Student: What is the target, and what do we start from?

Tutor: It is a DUF3006 domain-containing protein from Oscillospiraceae, and the binder is a nanobody of 121 residues.

Student: Here is the target sequence: MYRYIVDRIEGRFAVIEGENGEISGVELARLPQGISEGSVVVHHIGEWSVDVEETEARRARMRERLRRLTKGTEE

And here is the starting nanobody: QVQLVESGGGLVQPGGSLRLSCAASGFTISDYDMTWVRQAPGKGPEWIATIETGGGTLYADSTKGRFTISRDNAKNTLYLQMTSLKPEDTALYYCARSERHADFIFLEIYRGPGTQVTVSS

The predicted pose of the binder on its target:
């Protein structure tokens, strides 16, 4: 069972990043509906699902990282 | 043992051209999908292009028309021809061996250490 982050969508496929930074491509038709950049998807033996809890957790961590960076630049 | 070694990076002015090479050993590059990826400082990895075992090519929209992936099977070497280079192309460029898989268009398995490309005046 592997987790991937949707990096971006290139026409009819998604570019996804694995846990070690490896880059792969998968057809959008194979992914659950409603995914977007930043979605966390899980692959298990030909099946794809969205890890909604981890998707939201990662988005929250990214917002906090950006907040710290912008506060640093304001000073 | 599988090895990928990139070369051909360097400092180049905007509008310039470079050809990157990726010498493979321990396997035959024509038996695998091969991929170029770049990573700029502070950014995640960005897929650039893939050449499939049958010779078909896929390109990212960000570099389409400017970059060309190719290979020389006799030299067991993958290439990325870059033209019309821009400062935003500055990154570490690495090649990767991908595997064919029913659930993926391409799936990175091994990567090289990369070669630095810097586009600056």
């Amino acid at each position: 069972m592997y987790r991937y982050i949707v990096d971006r969508i290139e026409g009819r496929f998604a570019v996804i990043e694995g846990e070690n930074g490896e880059i792969s491509g998968v057809e959008l038709a194979r992914l659950p509906q409603g995914i977007s950049e930043g979605s966390v998807v899980v692959h298990h033996i030909g099946e794809w699902s969205v890890d909604v809890e981890e998707t939201e957790a990662r988005r929250a961590r990214m917002r906090e990282r950006l907040r710290r960076l912008t506060k640093g630049t304001e000073e | 043992q599988v090895q990928l070694v990139e070369s051909g990076g360097g400092l180049v002015q905007p509008g310039g051209s470079l050809r990157l090479s990726c010498a493979a050993s321990g396997f035959t590059i024509s038996d695998y999908d091969m991929t170029w990826v770049r990573q700029a400082p502070g950014k995640g990895p960005e897929w650039i292009a893939t050449i499939e075992t049958g010779g078909g090519t896929l390109y990212a929209d960000s570099t389409k028309g400017r970059f060309t992936i190719s290979r020389d099977n006799a030299k067991n070497t993958l290439y990325l021809q870059m033209t019309s280079l821009k400062p935003e192309d500055t990154a570490l460029y690495y090649c990767a061996r991908s595997e064919r898989h029913a659930d993926f268009i391409f799936l990175e398995i091994y990567r090289g250490p990369g070669t630095q490309v810097t586009v600056s005046s």

Where do they meet?

Tutor: Mostly on the target's strands, around G21 to E27, with Y4, F13, H43, W48 and the helical R30 nearby. The nanobody uses its CDR3 loop and part of its framework. Numbering runs sequentially along each chain, without an antibody scheme. Every structure here, and every rise, fall or tie in binding, is a computational estimate rather than a measurement.

Student: In CDR3, D103 forms a salt bridge with target R30 and hydrogen bonds to H43 and the G46 backbone. E108 rests against target E22 and hydrogen bonds to the I23 backbone. What's the verdict on D103N+E108H?

Tutor: Unfavourable, with far weaker predicted binding and no reliable placement on the target. Asparagine lacks the charge for a salt bridge, which may matter, but either mutation could be responsible.

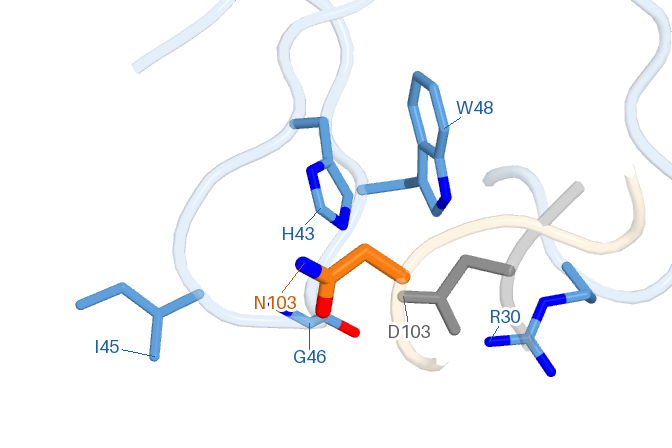
D103N is shown with the old side chain gray, the new one orange, and target R30, H43, I45, G46 and W48 blue. Here and below, any dashes link polar atoms that lie close in one sampled model; the description keeps to bonds found in a majority of the models.

Student: Binder F106 lies against target F13, I23, S24 and G25, pairing backbones with G25. If you tried D103E+F106Q, which also alters the salt-bridging aspartate, what would you anticipate?

Tutor: A large predicted decline, with the bound arrangement uncertain. Glutamate keeps the charge but reaches farther, while glutamine replaces a nonpolar ring with a polar amide. Either could spoil the fit.

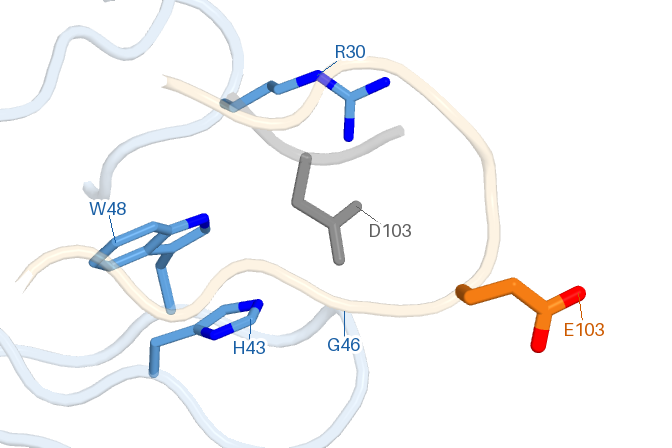
D103E is laid onto the earlier design's pose, with target R30, H43, G46 and W48.

Student: D31 in CDR1 and L58 in CDR2 have no steady contact with the target. Is D31S+L58Y worse at binding than the current lead?

Tutor: Yes, it is predicted to be worse, and its position is unresolved. The contacts don't explain why.

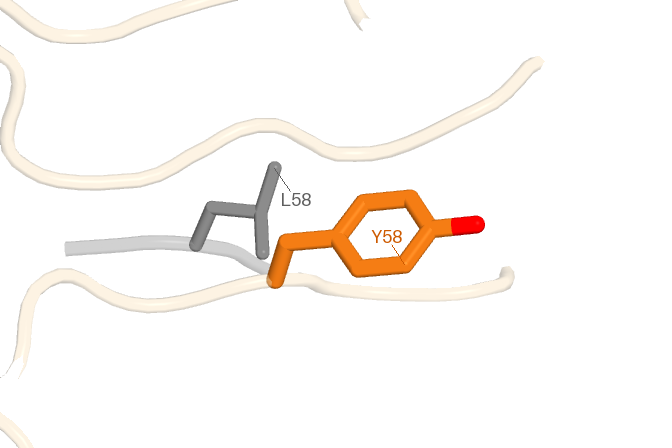
L58Y is shown, with no target residue close enough to draw.

Student: Next to binder D103, F104 nestles among target Y4, S24, H43 and W48. Would ordering D103G+F104P give me a better binder?

Tutor: No, the prediction is a far worse one, with no dependable pose. The charge and the ring both go, and glycine beside proline could also reshape the loop.

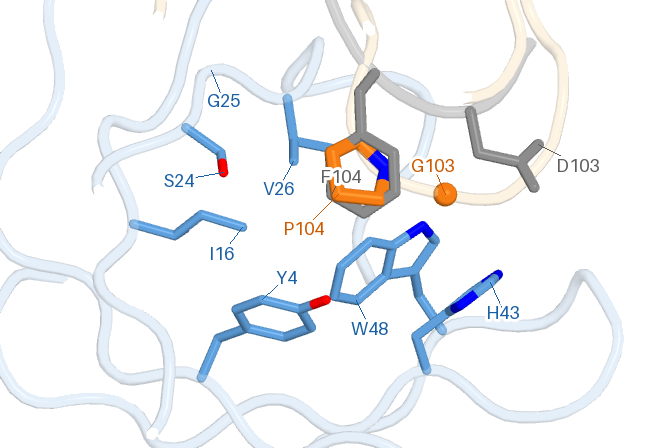
D103G+F104P is shown with target Y4, I16, S24, G25, V26, H43 and W48.

Student: In CDR3, A102 only grazes target R30, while E108 meets target E22 and I23. Choose one label for A102D+E108F: beneficial, detrimental or neutral.

Tutor: Detrimental, strongly so in the prediction, and no convincing complex emerges. An acid near arginine looks attractive, but any benefit may be outweighed by phenylalanine's inability to hydrogen bond through its side chain.

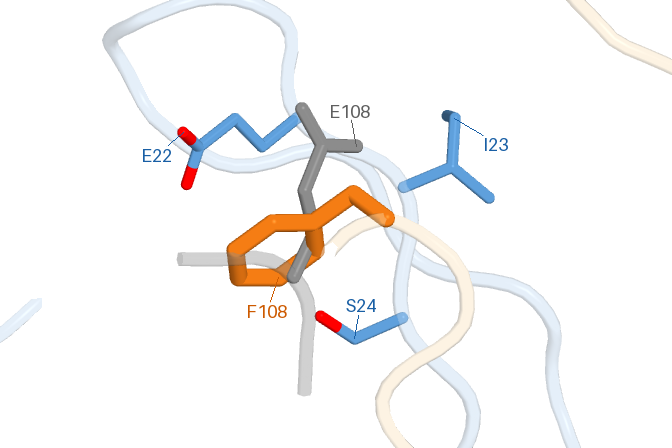
E108F is shown with target E22, I23 and S24.

Student: T57 in CDR2 makes no lasting target contact. Should T57A be considered a gain-of-binding variant?

Tutor: No, predicted binding is about the same. A57 stays off the target too, which probably explains the tolerance, although binder F104 picks up target V26. The starting design remains the current lead.

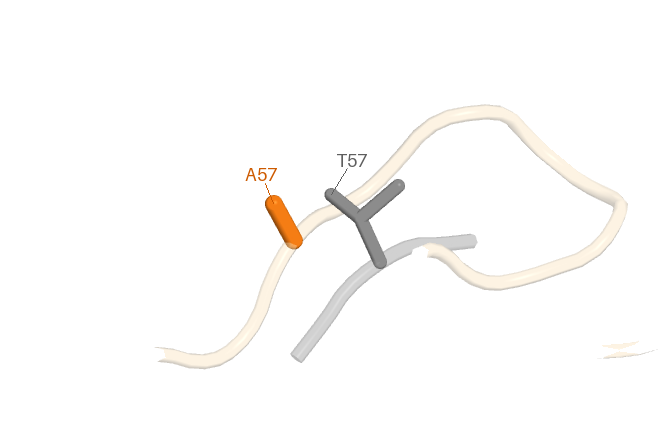
T57A is shown, with no target residue within drawing range.

Student: What's the verdict on F104L alone, replacing the ring beside target Y4, S24, H43 and W48?

Tutor: Unfavourable, with much weaker computed binding and no trustworthy pose. Leucine is still hydrophobic, so this single mutation suggests that greasiness is not enough. The target's aromatic cluster seems to need a broad, flat partner.

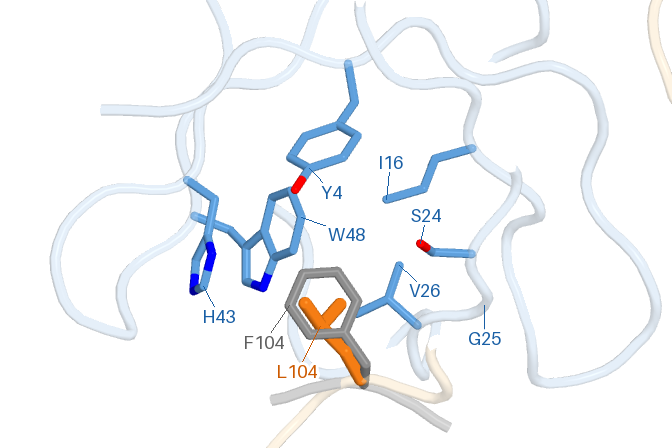
F104L is shown with target Y4, I16, S24, G25, V26, H43 and W48.

Student: In CDR3, I105 touches target F13, G25, V26 and E27 and pairs backbones with G25, while L107 brushes target S24. What would you anticipate from I105L+L107K?

Tutor: A predicted improvement, so both mutations enter the current lead. L105 keeps those contacts except V26, and K107 lightly meets target Y4 and S24. Binder D103 and E108 gain backbone hydrogen bonds to target W48 and S24 respectively, and F104 reaches target V26. The loop may settle more snugly, though neither mutation can be credited alone.

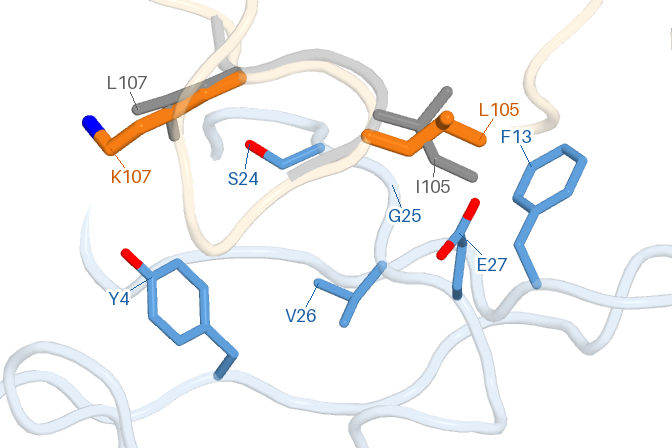
I105L+L107K is shown with target Y4, F13, S24, G25, V26 and E27.

Student: Binder F104 now touches target Y4, S24, V26, H43 and W48, and L105 touches target F13, G25 and E27. Is F104W+L105M worse than the current lead?

Tutor: Yes, its modelled binding is worse. W104 trades target H43 for I16. M105 keeps the backbone bond to target G25 but no longer packs there, and binder D103 loses its bond to target G46. The larger ring or the more flexible methionine may nudge the loop out of position.

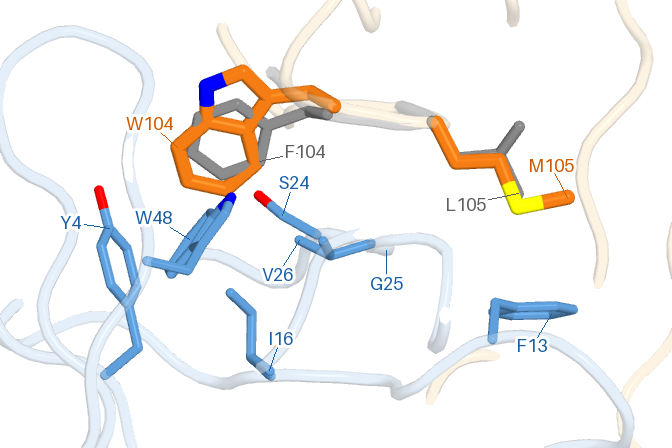
F104W+L105M is shown with target Y4, F13, I16, S24, G25, V26 and W48.

Student: Binder E108 leans on target E22 and hydrogen bonds with I23 and S24. Would ordering E108H by itself give me a better binder?

Tutor: No, a far worse binder is expected. H108 retains only the backbone pairing with target I23, and framework R111 loses its hydrogen bond to the target's G21 backbone. Histidine apparently cannot reproduce glutamate's reach and bonding along this strand.

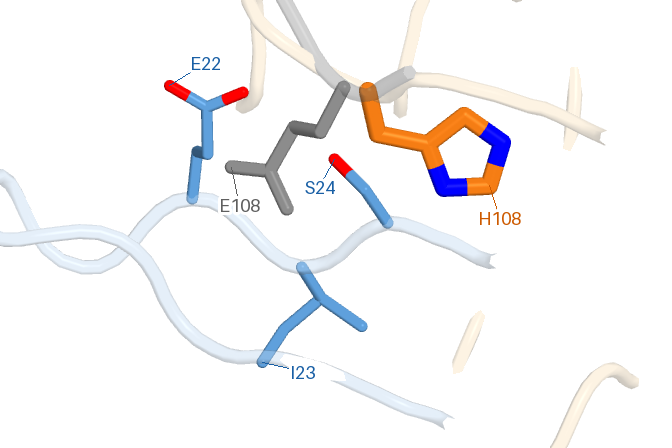
E108H is shown with target E22, I23 and S24.

Student: Binder L105 and F106 both press against target F13 and pair backbones with G25. Is L105H+F106T beneficial, detrimental or neutral?

Tutor: Detrimental, by a wide predicted margin, with no settled binding mode. Backbone bonds are still chemically possible, but these more polar side chains probably give up the hydrophobic packing that holds the backbone in place.

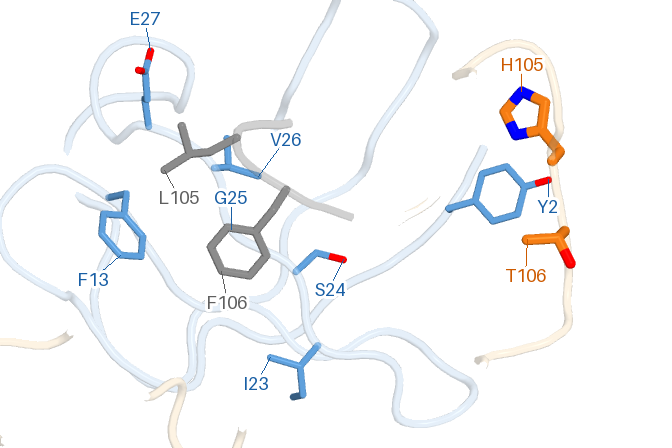
L105H+F106T is laid onto the earlier design's pose, with target Y2, F13, I23, S24, G25, V26 and E27.

Student: D33 in CDR1 has no consistent contact with the target. Should D33Y count as a gain-of-binding variant?

Tutor: Yes, it gains predicted binding and joins the current lead. Y33 makes no steady contact either, and binder D103 even loses its hydrogen bond to target G46, so the contacts leave the gain unexplained.

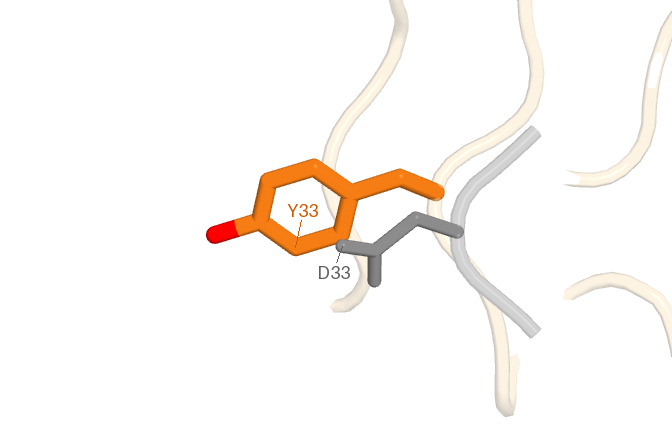
D33Y is shown, with no target residue near enough to draw.

Student: Binder D103 still bridges to target R30 and bonds with H43 and W48, while F104 sits against target Y4, I16, S24, V26 and W48. What's the verdict on D103E+F104N?

Tutor: Unfavourable, with far weaker binding predicted and no clear pose. A small amide seems a poor substitute for the ring, and the longer acid may add to the damage.

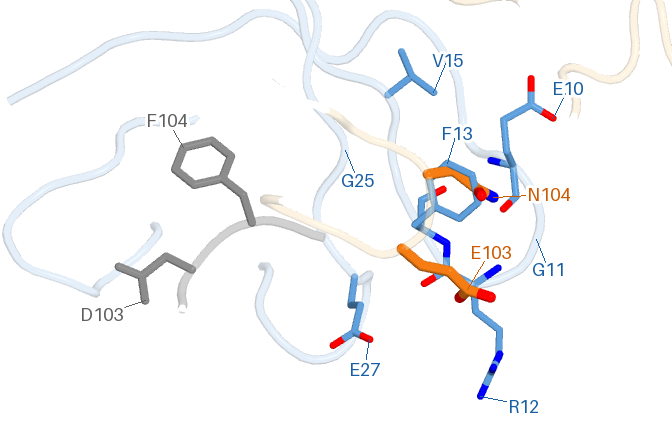
D103E+F104N is laid onto the earlier design's pose, with target E10, G11, R12, F13, V15, G25 and E27.

Student: Binder L58 now just reaches target F13, and F106 lies on target F13, S24 and G25. What would you anticipate from L58V+F106H?

Tutor: A steep computed decline, without a reliable complex. Histidine keeps a ring but is smaller and more polar, which may suit target F13 poorly. L58V could contribute too.

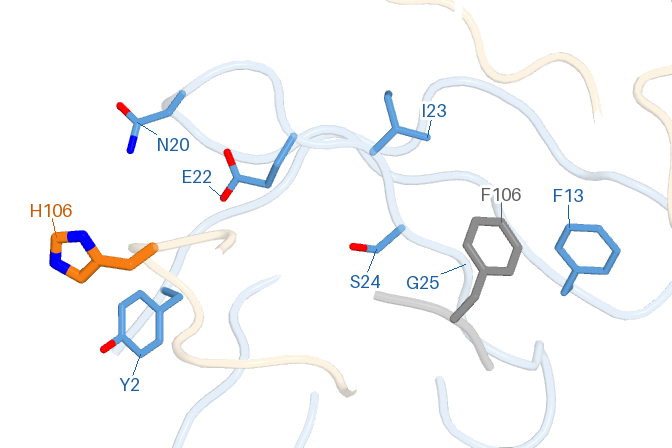
F106H is laid onto the earlier design's pose, with target Y2, F13, N20, E22, I23, S24 and G25.

Student: Binder F104 occupies the target's Y4 and W48 patch, and L105 contacts target F13 and E27. Is F104Y+L105T worse than the current lead?

Tutor: Yes, it is predicted to be far worse. Y104 adds hydrogen bonds to target Y4 and H43, and T105 bonds to the target's E27 backbone but loses F13. Polar groups must shed water to enter an interface, and the new bonds may not repay that cost and the lost packing.

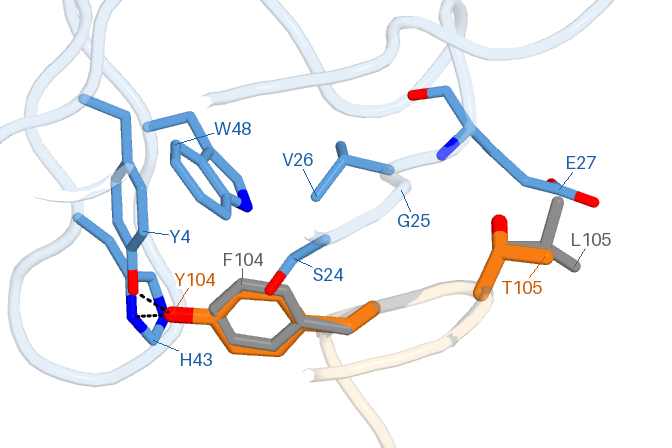
F104Y+L105T is shown with target Y4, S24, G25, V26, E27, H43 and W48.

Student: Binder A102 still skims target R30, and E108 engages target E22, I23 and S24. Would ordering A102V+E108N give me a better binder?

Tutor: No, a much worse one is predicted. V102 makes a backbone hydrogen bond to target R30. N108 still bonds with target I23 and S24, but loses E22 and the backbone-to-backbone pairing with I23. As with histidine, the fit along the strand seems to suffer, though valine's share is unknown.

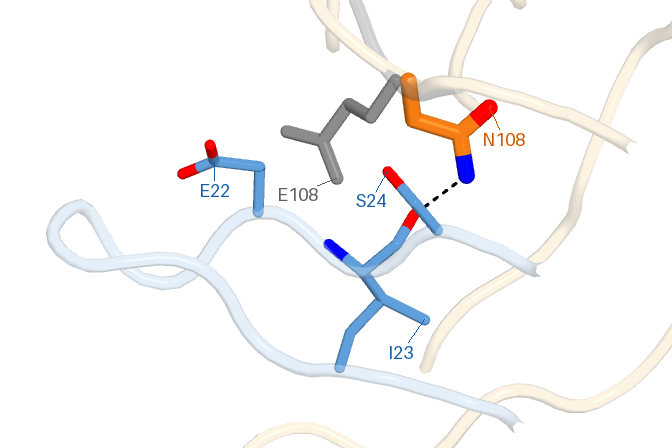
E108N is shown with target E22, I23 and S24.

Student: Neither I29 in CDR1 nor H101 in CDR3 steadily touches the target. Which label fits I29F+H101S: beneficial, detrimental or neutral?

Tutor: Beneficial in the prediction, so this design becomes the current lead. Neither new residue holds a target contact. An effect on loop shape is conceivable, but the contacts offer no explanation.

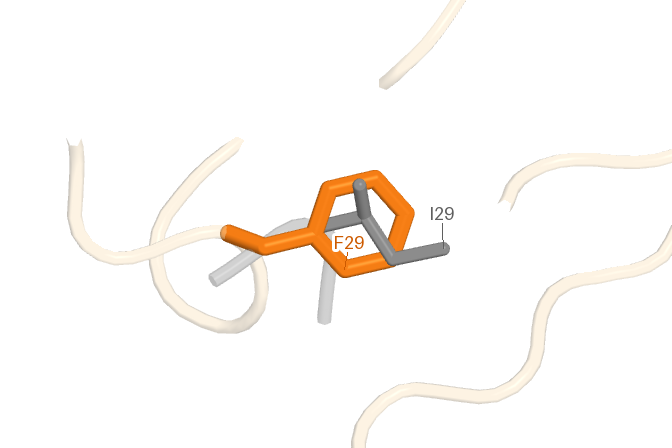
I29F is shown, with no target residue close enough to include.

Student: Which design is best overall?

Tutor: The one carrying I29F+D33Y+H101S+I105L+L107K. It is predicted to bind far better than the start, and its interface is modelled with confidence.

Its sequence is: QVQLVESGGGLVQPGGSLRLSCAASGFTFSDYYMTWVRQAPGKGPEWIATIETGGGTLYADSTKGRFTISRDNAKNTLYLQMTSLKPEDTALYYCARSERSADFLFKEIYRGPGTQVTVSS

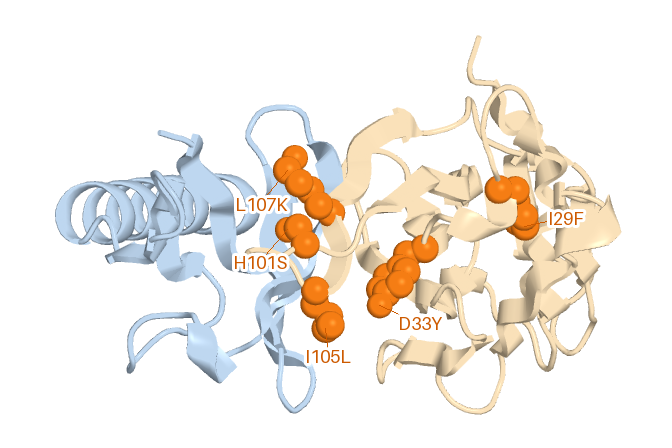
The whole final complex is shown with the target pale blue, the binder pale orange, and side chains that differ from the start as orange spheres.

Student: So what does this target want from a binder?

Tutor: The predictions favour a CDR3 that pairs its backbone with target I23 and G25, supported by closely fitted side chains. On the binder, that means aspartate at 103 for target R30 and H43, and phenylalanine at 104 for target Y4, V26, H43 and W48. Leucine at 105 and phenylalanine at 106 cover target F13, and glutamate at 108 runs along target E22 to S24. The evidence is cleanest for binder 104 and 108, where single mutations isolate the effect.

Around that core, framework V37, P45 and W47 enclose target I23, and binder R100 forms a salt bridge with target E27 in the final model. The predictions also favour keeping binder K107, F29, Y33 and S101, although only Y33 is assessed alone and the last three have no steady target contact.

They disfavour designs that shrink, enlarge or add polarity to the binder's ring at 104, put polar residues at 105 or 106, or replace D103 or E108. Extra hydrogen bonds are no guarantee of better predicted binding when hydrophobic packing or backbone pairing is lost along the way.